# Antibody variants against the kinase RsbW

The target is the serine/threonine-protein kinase RsbW from Streptomyces.

Target sequence: MRNPVLVAHSERVYGQSLTADARCIEWWRQEAADVVRAWGGSRDAVELVRLGVSELLSNVLRHVGDQPRCYLRIVLIGSEVTVQVFDRSVRIPVIGAAPDWDAEDGRGLWMLREMATRFGCERTRRGRGKIVWFSCDLSGGCHAP

Starting antibody Fv, numbered sequentially along each chain: VH: QVQLQESGPGLVKPSETLSLTCTVSGFSLTKYKGHWVRQAPGKGLEWLGVINFSGTTTYNTPFTSRLTISVDTSKNQFSLKLSSVTAADTAVYYCARNDPSSLDHWGQGTLVTVSS VL: EIVLTQSPDFQSVTPKEKVTITCRASQSSNYLSHWYQQKPDQSPKLLIKHATLLMSGIPSRFSGSGSGTDFTLTINSLEAEDAATYYCQQYHDSIFTFGQGTKLEIK

In silico complex, binder last:
């Protein structure tokens, strides 16, 4: 049986331990973009993933300090791509509510939350760190059938 | 056009230091890492090491005691020194850049022969 | 510390046939097997990134698959210019590792 286009519950995983460094953010943007392209991501999905990686890694740098260790994970389940960054801070980022608040630290994550299909920020189950994540569809849009 | 070009002596005496330079154009070593890879005649590819723009290096384990890689981003060059060479170090030496976890552009390679 | 073992080491193949080359990692390395082609007296050329992403300008008869520790390069309907040595490569903790190579010759 050949089913070239229908993969309802496939799962693919990419993971990389890294030290966050402002000089290397573009490198990780491109790495994540290439992974999503390899999984069949549309141009729009790839661009959102690039933006999200920048915001998630910048959050690690601003929140955890200079050259902190973190783990970048990208998961595909069905057609939904989820990008996750784990670090060792339990401090949950504050995301600005409205444009009339001028906190630059939270504006990038606020925009990412508005653009992504889903967004989350939680402490890990063991409580020794946090995960900040977002998702989008491989087609790049919120397309109701 | 992205280009990398190896240069240096093609003949080195045993126990001396092999020294090569890679000159790059079409991209900046402030954004890409420089790699050295070699290939002994009739053999496979052997990764030697990598350097980034800050001078941070990672070397393949067998070479940690003999290998030095350096970079001069202002000259768009990075270099290889391999000390205490023997005939086993005879190989074609390639420079390459990574993008990001692969080596997407390679130099033409230069043969270095270790012989008395 | 990752070792990539390719199979076979050598294969002589008739044109138009399908060729499969495998690459097995001694441990999982971020699911990032890349593939290179090296023709005689030439530099290696990147064919496939991240197991499945075909590089621009590479013929569609080349494809890749795999995950975890097992990766495969497939050439459907081999052509004479595909006579070359093929290498897999992975990246882990700033270390680049190549497989030992698979040499293809055309009968």
């Amino acid at each position: 049986m050949r089913n070239p286009v229908l993969v309802a519950h496939s799962e693919r995983v990419y993971g990389q331990s890294l030290t966050a460094d402002a000089r290397c953010i573009e490198w990780w943007r491109q790495e994540a973009a290439d992974v999503v392209r390899a999984w069949g991501g549309s141009r729009d999905a790839v661009e959102l993933v690039r933006l999200g990686v920048s915001e998630l890694l910048s959050n690690v740098l601003r929140h955890v300090g200079d050259q902190p260790r973190c783990y970048l994970r990208i998961v595909l389940i069905g057609s939904e791509v989820t990008v996750q960054v784990f670090d060792r801070s339990v401090r949950i980022p504050v995301i600005g509510a409205a444009p009339d608040w001028d906190a630059e630290d939270g504006r990038g994550l606020w925009m990412l939350r508005e653009m992504a299909t889903r967004f989350g920020c939680e402490r890990t189950r063991r409580g020794r760190g946090k995960i900040v994540w977002f998702s989008c569809d491989l087609s790049g849009g919120c397309h109701a059938p | 056009q992205v280009q990398l070009q190896e240069s240096g002596p093609g003949l080195v005496k045993p126990s001396e230091t092999l020294s090569l330079t890679c000159t790059v154009s079409g991209f900046s070593l402030t954004k890409y890492k420089g790699h050295w890879v070699r290939q002994a005649p009739g053999k496979g590819l052997e990764w030697l090491g990598v350097i980034n723009f800050s001078g941070t290096t990672t070397y393949n384990t067998p070479f940690t005691s003999r290998l030095t890689i350096s970079v001069d981003t202002s000259k768009n060059q990075f270099s290889l020194k391999l000390s205490s060479v023997t005939a086993a170090d005879t190989a074609v030496y390639y420079c390459a850049r990574n993008d990001p976890s692969s080596l997407d552009h390679w130099g033409q390679g230069t043969l270095v022969t270790v012989s008395s | 510390e990752i070792v990539l073992t390719q199979s076979p080491d050598f294969q002589s193949v008739t044109p138009k046939e399908k060729v499969t080359i495998t690459c097995r990692a001694s441990q999982s390395s971020n699911y990032l097997s890349h593939w290179y082609q090296q023709k005689p007296d030439q530099s290696p050329k990147l064919l496939i990134k991240h197991a499945t992403l075909l590089m621009s300008g590479i013929p569609s008869r080349f494809s890749g698959s795999g995950s975890g520790t097992d990766f495969t390069l497939t050439i459907n309907s081999l052509e004479a210019e595909d006579a070359a040595t093929y290498y897999c490569q992975q990246y882990h903790d700033s270390i680049f590792t190549f497989g030992q190579g698979t040499k293809l010759e055309i009968k």

All structures and binding outcomes here were predicted by a model, and none was measured experimentally.

## The light chain at Asp34 and the Val13–Gly15 strand

The first variant changed light-chain His50 to Met in CDR-L2 and gave a predicted gain over the start. His50 had rested against target Asp34 and Val35, and methionine kept both contacts while also reaching Glu31 on the same helix. A flexible, nonpolar side chain probably fitted the valine and the carbon portions of the acidic residues better than a polar ring did. Light-chain Tyr91 also picked up a contact with target Trp27. Met50 was carried forward.

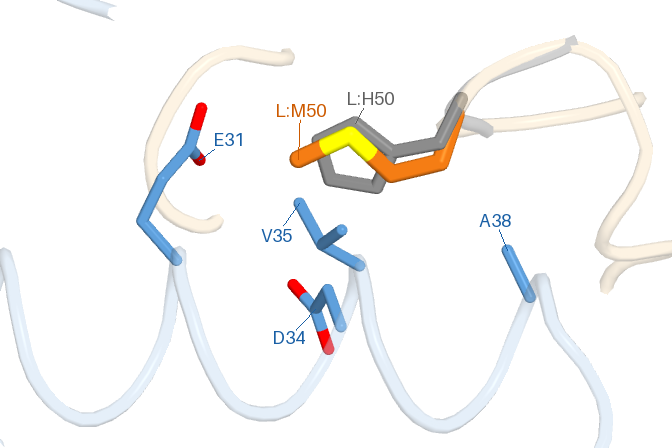
Light-chain His50 to Met, with the old side chain in gray, the new one in orange, and target Glu31, Asp34, Val35 and Ala38 in blue. In every panel, a dashed line is a polar contact in that particular model; the text goes by what most predictions agree on, which may be fewer bonds.

Changing light-chain Asn30 to Asp in CDR-L1 caused a large predicted loss against the best design so far. Asn30 had lain against target Val13 and Tyr14, made a backbone-to-backbone hydrogen bond with Gly15 and hydrogen-bonded to Tyr71. With aspartate, the antibody could not be placed reliably. The two residues have nearly the same shape, so the likely problem was the added negative charge or the loss of the amide's hydrogen-bond donor.

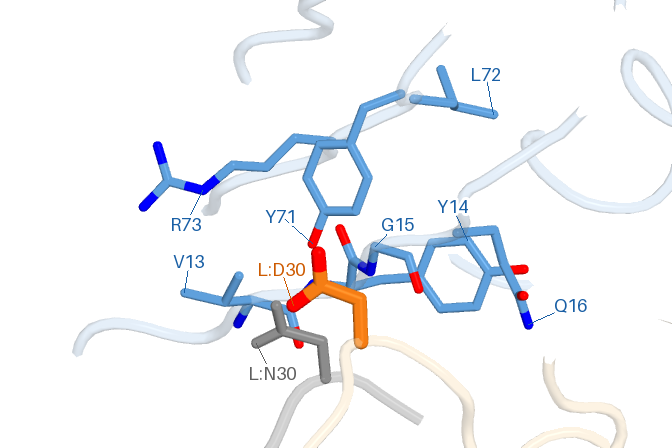
Light-chain Asn30 to Asp, overlaid on the earlier pose near target Val13, Tyr14, Gly15 and Tyr71.

## Around Arg23 and Asp34

Heavy-chain Ser54 to Tyr, in CDR-H2, brought a large predicted loss. The serine had hydrogen-bonded to target Arg23, whereas the variant had no dependable binding pose. Tyrosine also carries a hydroxyl, but holds it at the far end of a bulky ring, probably too far out to make the same bond.

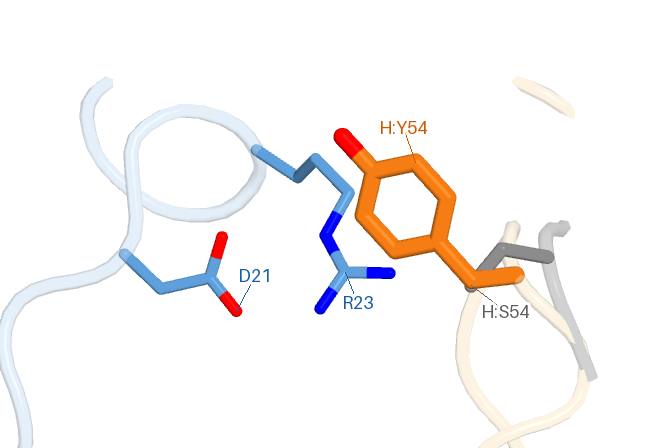
Heavy-chain Ser54 to Tyr, superimposed on the earlier pose beside target Asp21 and Arg23.

In the framework just before CDR-L2, light-chain Lys49 to Tyr produced a large predicted loss. Lys49 had formed a salt bridge with target Asp34, and the modelled complex became uncertain after the change. Neutral tyrosine cannot supply that charge pairing, which suggests that this framework residue was a working part of the binding site.

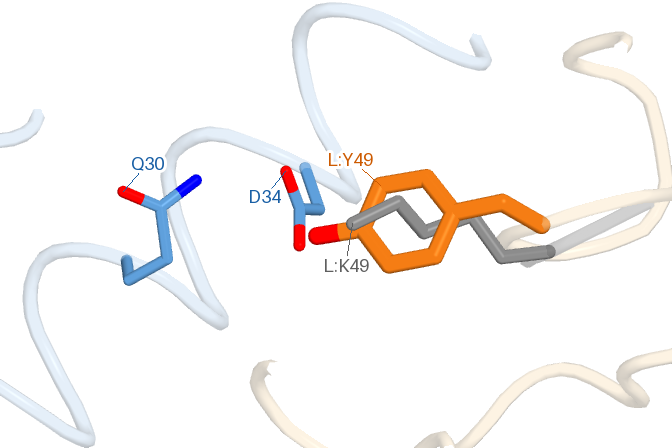
Light-chain Lys49 to Tyr, set on the earlier pose with target Gln30 and Asp34.

Heavy-chain Thr56 to Ile, in CDR-H2, resulted in a large predicted loss. Thr56 had only grazed target Arg23, yet the variant could not be positioned with confidence. Isoleucine removes a hydroxyl and adds nonpolar bulk, but so faint a contact does not explain the size of the effect.

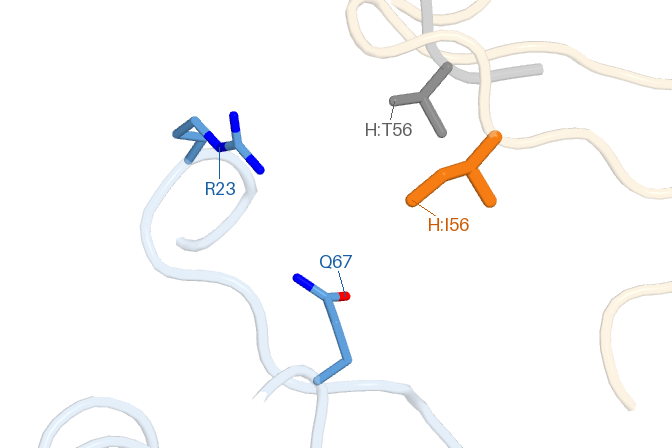
Heavy-chain Thr56 to Ile, shown with target Arg23 and Gln67.

The next variant changed heavy-chain Ser54 to Phe, and the predicted loss was again large. Phenylalanine has no hydroxyl to replace serine's hydrogen bond to target Arg23, and no trustworthy pose emerged. Since aromatic rings fared badly both with and without a hydroxyl, this position seemed to need a small polar residue.

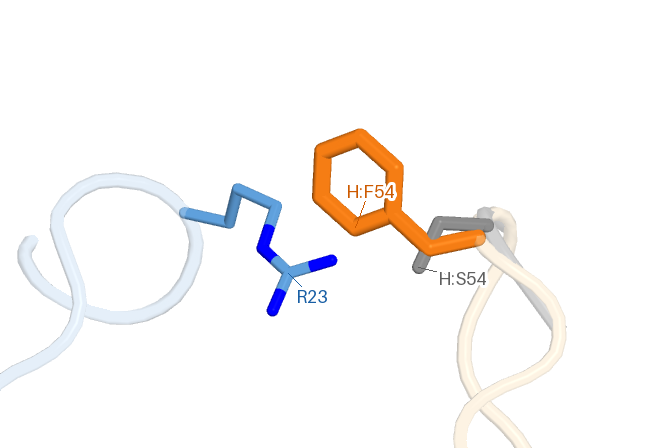
Heavy-chain Ser54 to Phe, overlaid on the earlier pose next to target Arg23.

Heavy-chain Asp99 to Thr, in CDR-H3, delivered a predicted gain. Asp99 had held a negative charge close to target Asp34, while threonine made no consistent contact with the target. The benefit plausibly came from relieving repulsion, which requires no replacement contact. Elsewhere, heavy-chain Lys31 gained a backbone hydrogen bond to target Trp27, and light-chain Tyr91 lost its contact with that tryptophan. Thr99 joined light-chain Met50 in the best design so far.

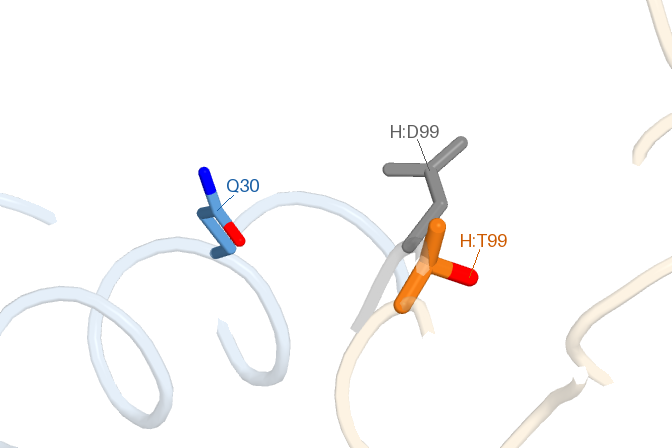
Heavy-chain Asp99 to Thr, shown with target Gln30.

## The light chain at Arg37, Ala38 and Tyr14

Changing light-chain Leu53 to Met in CDR-L2 led to a large predicted loss. Both side chains sat against target Arg37 and Ala38, so the contacts alone do not account for it. One possibility is that branched leucine fitted this patch of helix more snugly than the more flexible methionine.

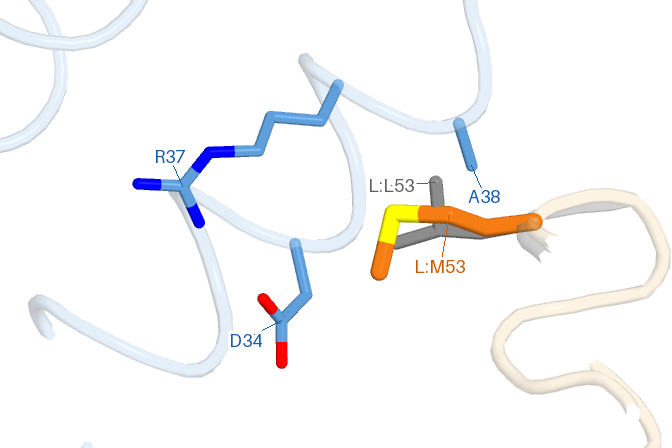
Light-chain Leu53 to Met beside target Asp34, Arg37 and Ala38.

Light-chain Leu32 to Arg, in CDR-L1, came out as a large predicted loss. Leucine had leaned on target Tyr14, and the arginine variant had no reliable placement. Arginine can pair well with aromatic rings, but here its length and charge probably disrupted a compact hydrophobic contact.

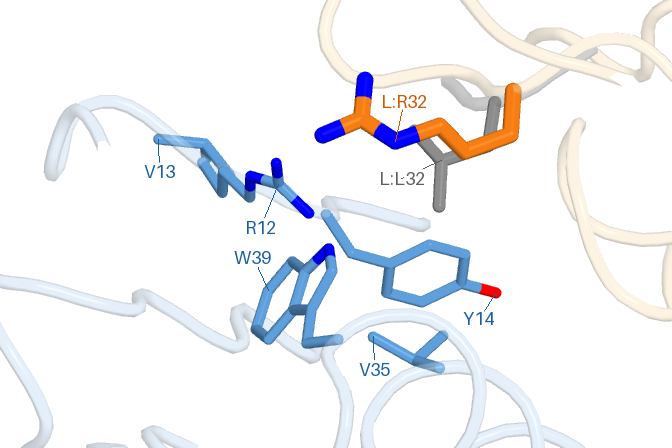
Light-chain Leu32 to Arg among target Arg12, Tyr14, Val35 and Trp39.

With the change of light-chain Leu53 to Phe came another large predicted loss. Where leucine had met target Arg37 and Ala38, the aromatic replacement left the whole pose in doubt. Methionine and phenylalanine are both hydrophobic, so the two variants together suggest that leucine's particular size and shape mattered.

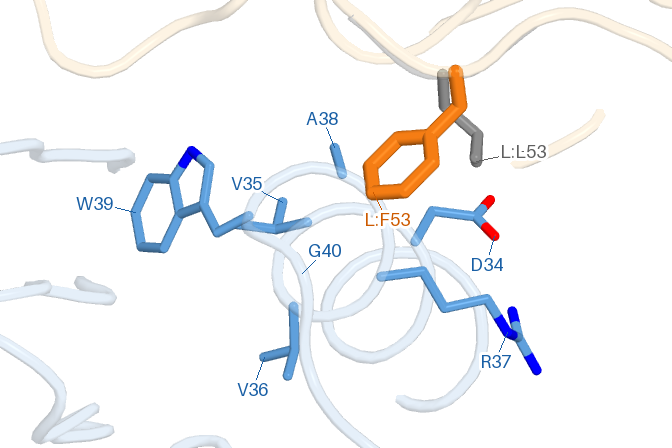
Light-chain Leu53 to Phe, superimposed on the earlier pose along target Asp34 through Gly40.

For light-chain Asn30 to Leu, the result was a large predicted loss. Leucine is close to asparagine in size but cannot make its side-chain hydrogen bond to target Tyr71, and no convincing complex was modelled. Taken with the aspartate variant, this pointed to a need for a neutral, polar amide beside the target strand.

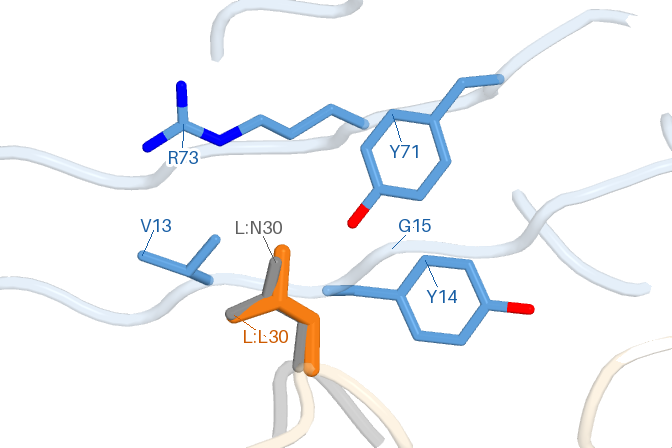
Light-chain Asn30 to Leu near target Val13, Tyr14, Gly15 and Tyr71.

## The heavy chain along Glu31, Trp27 and Arg23

Heavy-chain Ser101 to Gln, in CDR-H3, incurred a large predicted loss. Ser101 had hydrogen-bonded to target Glu31, and the variant's position on the target was unresolved. Glutamine can also donate hydrogen bonds, so its extra length was the likelier obstacle at a spot where the loop came close to the helix.

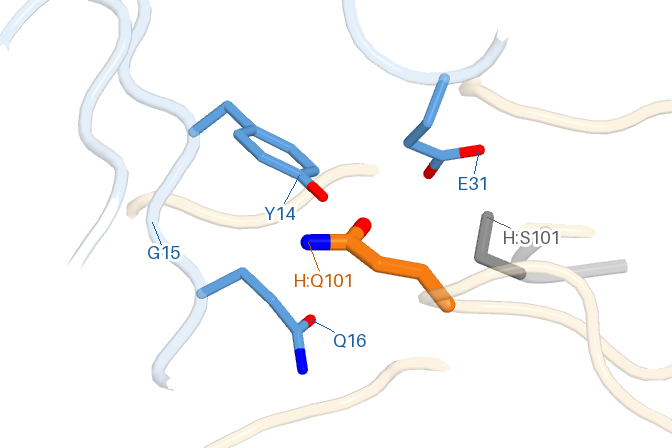
Heavy-chain Ser101 to Gln with target Tyr14, Gly15, Gln16 and Glu31.

Changing heavy-chain Tyr32 to Phe in CDR-H1 left predicted binding essentially unchanged. Either ring only brushed target Trp27, so the hydroxyl appeared to contribute little. The best design so far kept its tyrosine.

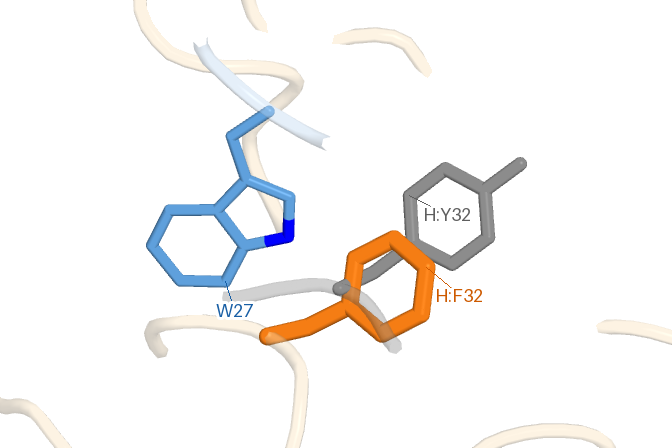
Heavy-chain Tyr32 to Phe next to target Trp27.

One position along, heavy-chain Lys33 to Leu yielded a large predicted gain. Both residues lay against target Trp27, so the partner stayed the same while the chemistry changed. Leucine probably offered the indole ring a better nonpolar surface, without the cost of partly shielding a charged amine from water. Leu33 was carried forward with heavy-chain Thr99 and light-chain Met50.

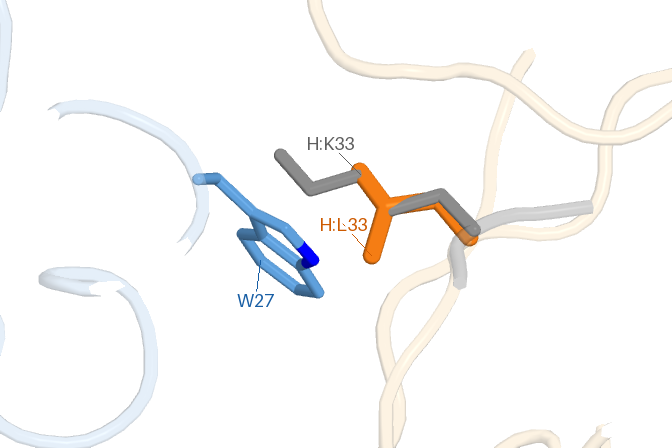
Heavy-chain Lys33 to Leu beside target Trp27.

In the same loop, heavy-chain Lys31 to Phe gave a predicted loss. In the best design so far, Lys31 no longer made a persistent contact with the target, and phenylalanine made none either. The contacts therefore offer no explanation, although a hydrophobic ring with no partner may have suited the loop less well than lysine.

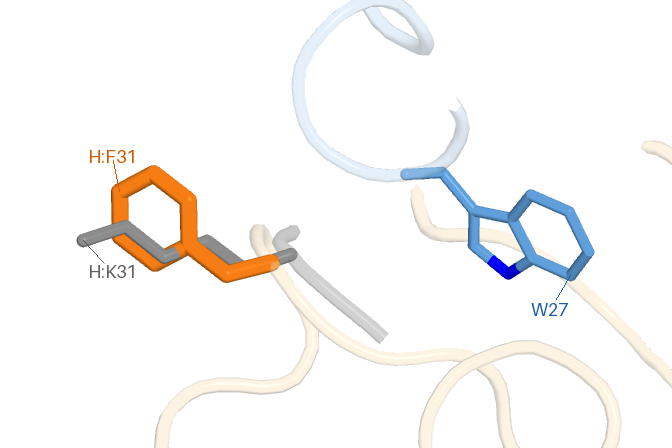
Heavy-chain Lys31 to Phe, shown with target Trp27.

Heavy-chain Phe53 to Ile, in CDR-H2, was about neutral for predicted binding. Phenylalanine had rested on target Arg23, and isoleucine touched both Arg23 and Trp27. The added contact may simply have offset the loss of the broad aromatic face. Phe53 was retained.

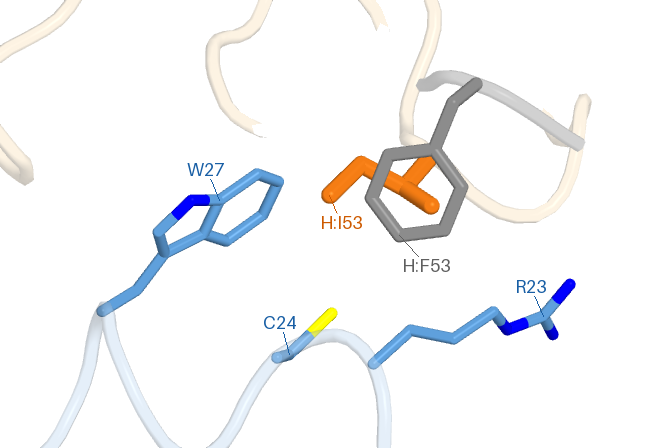
Heavy-chain Phe53 to Ile near target Arg23, Cys24 and Trp27.

## The interface as a whole

The best design overall combined light-chain His50 to Met, heavy-chain Asp99 to Thr and heavy-chain Lys33 to Leu. It showed a large predicted gain over the start, and its interface was modelled with confidence.

Final sequence: VH: QVQLQESGPGLVKPSETLSLTCTVSGFSLTKYLGHWVRQAPGKGLEWLGVINFSGTTTYNTPFTSRLTISVDTSKNQFSLKLSSVTAADTAVYYCARNTPSSLDHWGQGTLVTVSS VL: EIVLTQSPDFQSVTPKEKVTITCRASQSSNYLSHWYQQKPDQSPKLLIKMATLLMSGIPSRFSGSGSGTDFTLTINSLEAEDAATYYCQQYHDSIFTFGQGTKLEIK

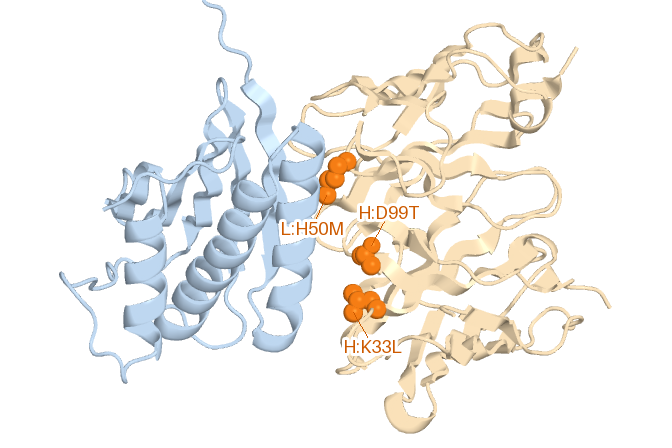
The final complex, with the target in pale blue, the antibody in pale orange and the side chains that differ from the start as orange spheres.

Along the target's helix, the predictions favor well-fitted nonpolar side chains: heavy-chain Leu33 on Trp27, light-chain Met50 across Glu31, Asp34 and Val35, and light-chain Leu53 on Arg37 and Ala38. Either Phe or Ile serves at heavy-chain position 53. Near target Asp34, they favor a positive charge at light-chain Lys49 and a neutral residue at heavy-chain position 99. Small hydrogen-bonding residues are preferred at heavy-chain Ser54 and Ser101, which met target Arg23 and Glu31 respectively.

On the target's strands, the predictions favor light-chain Leu32 against Tyr14 and the neutral amide of light-chain Asn30 beside Gly15 and Tyr71. Other modelled contacts were never varied, including heavy-chain Pro100 on target Trp27 and Glu31, light-chain Tyr91 on target Gln16 and Trp28, and a salt bridge from light-chain Asp93 to target Arg69.

The predictions argue against an acidic residue near target Asp34, a charge in place of the leucines on target Trp27 and Tyr14, and bulky replacements for the two serines. At light-chain Asn30 and Leu53 and heavy-chain Thr56, even changes that looked conservative carried large predicted losses.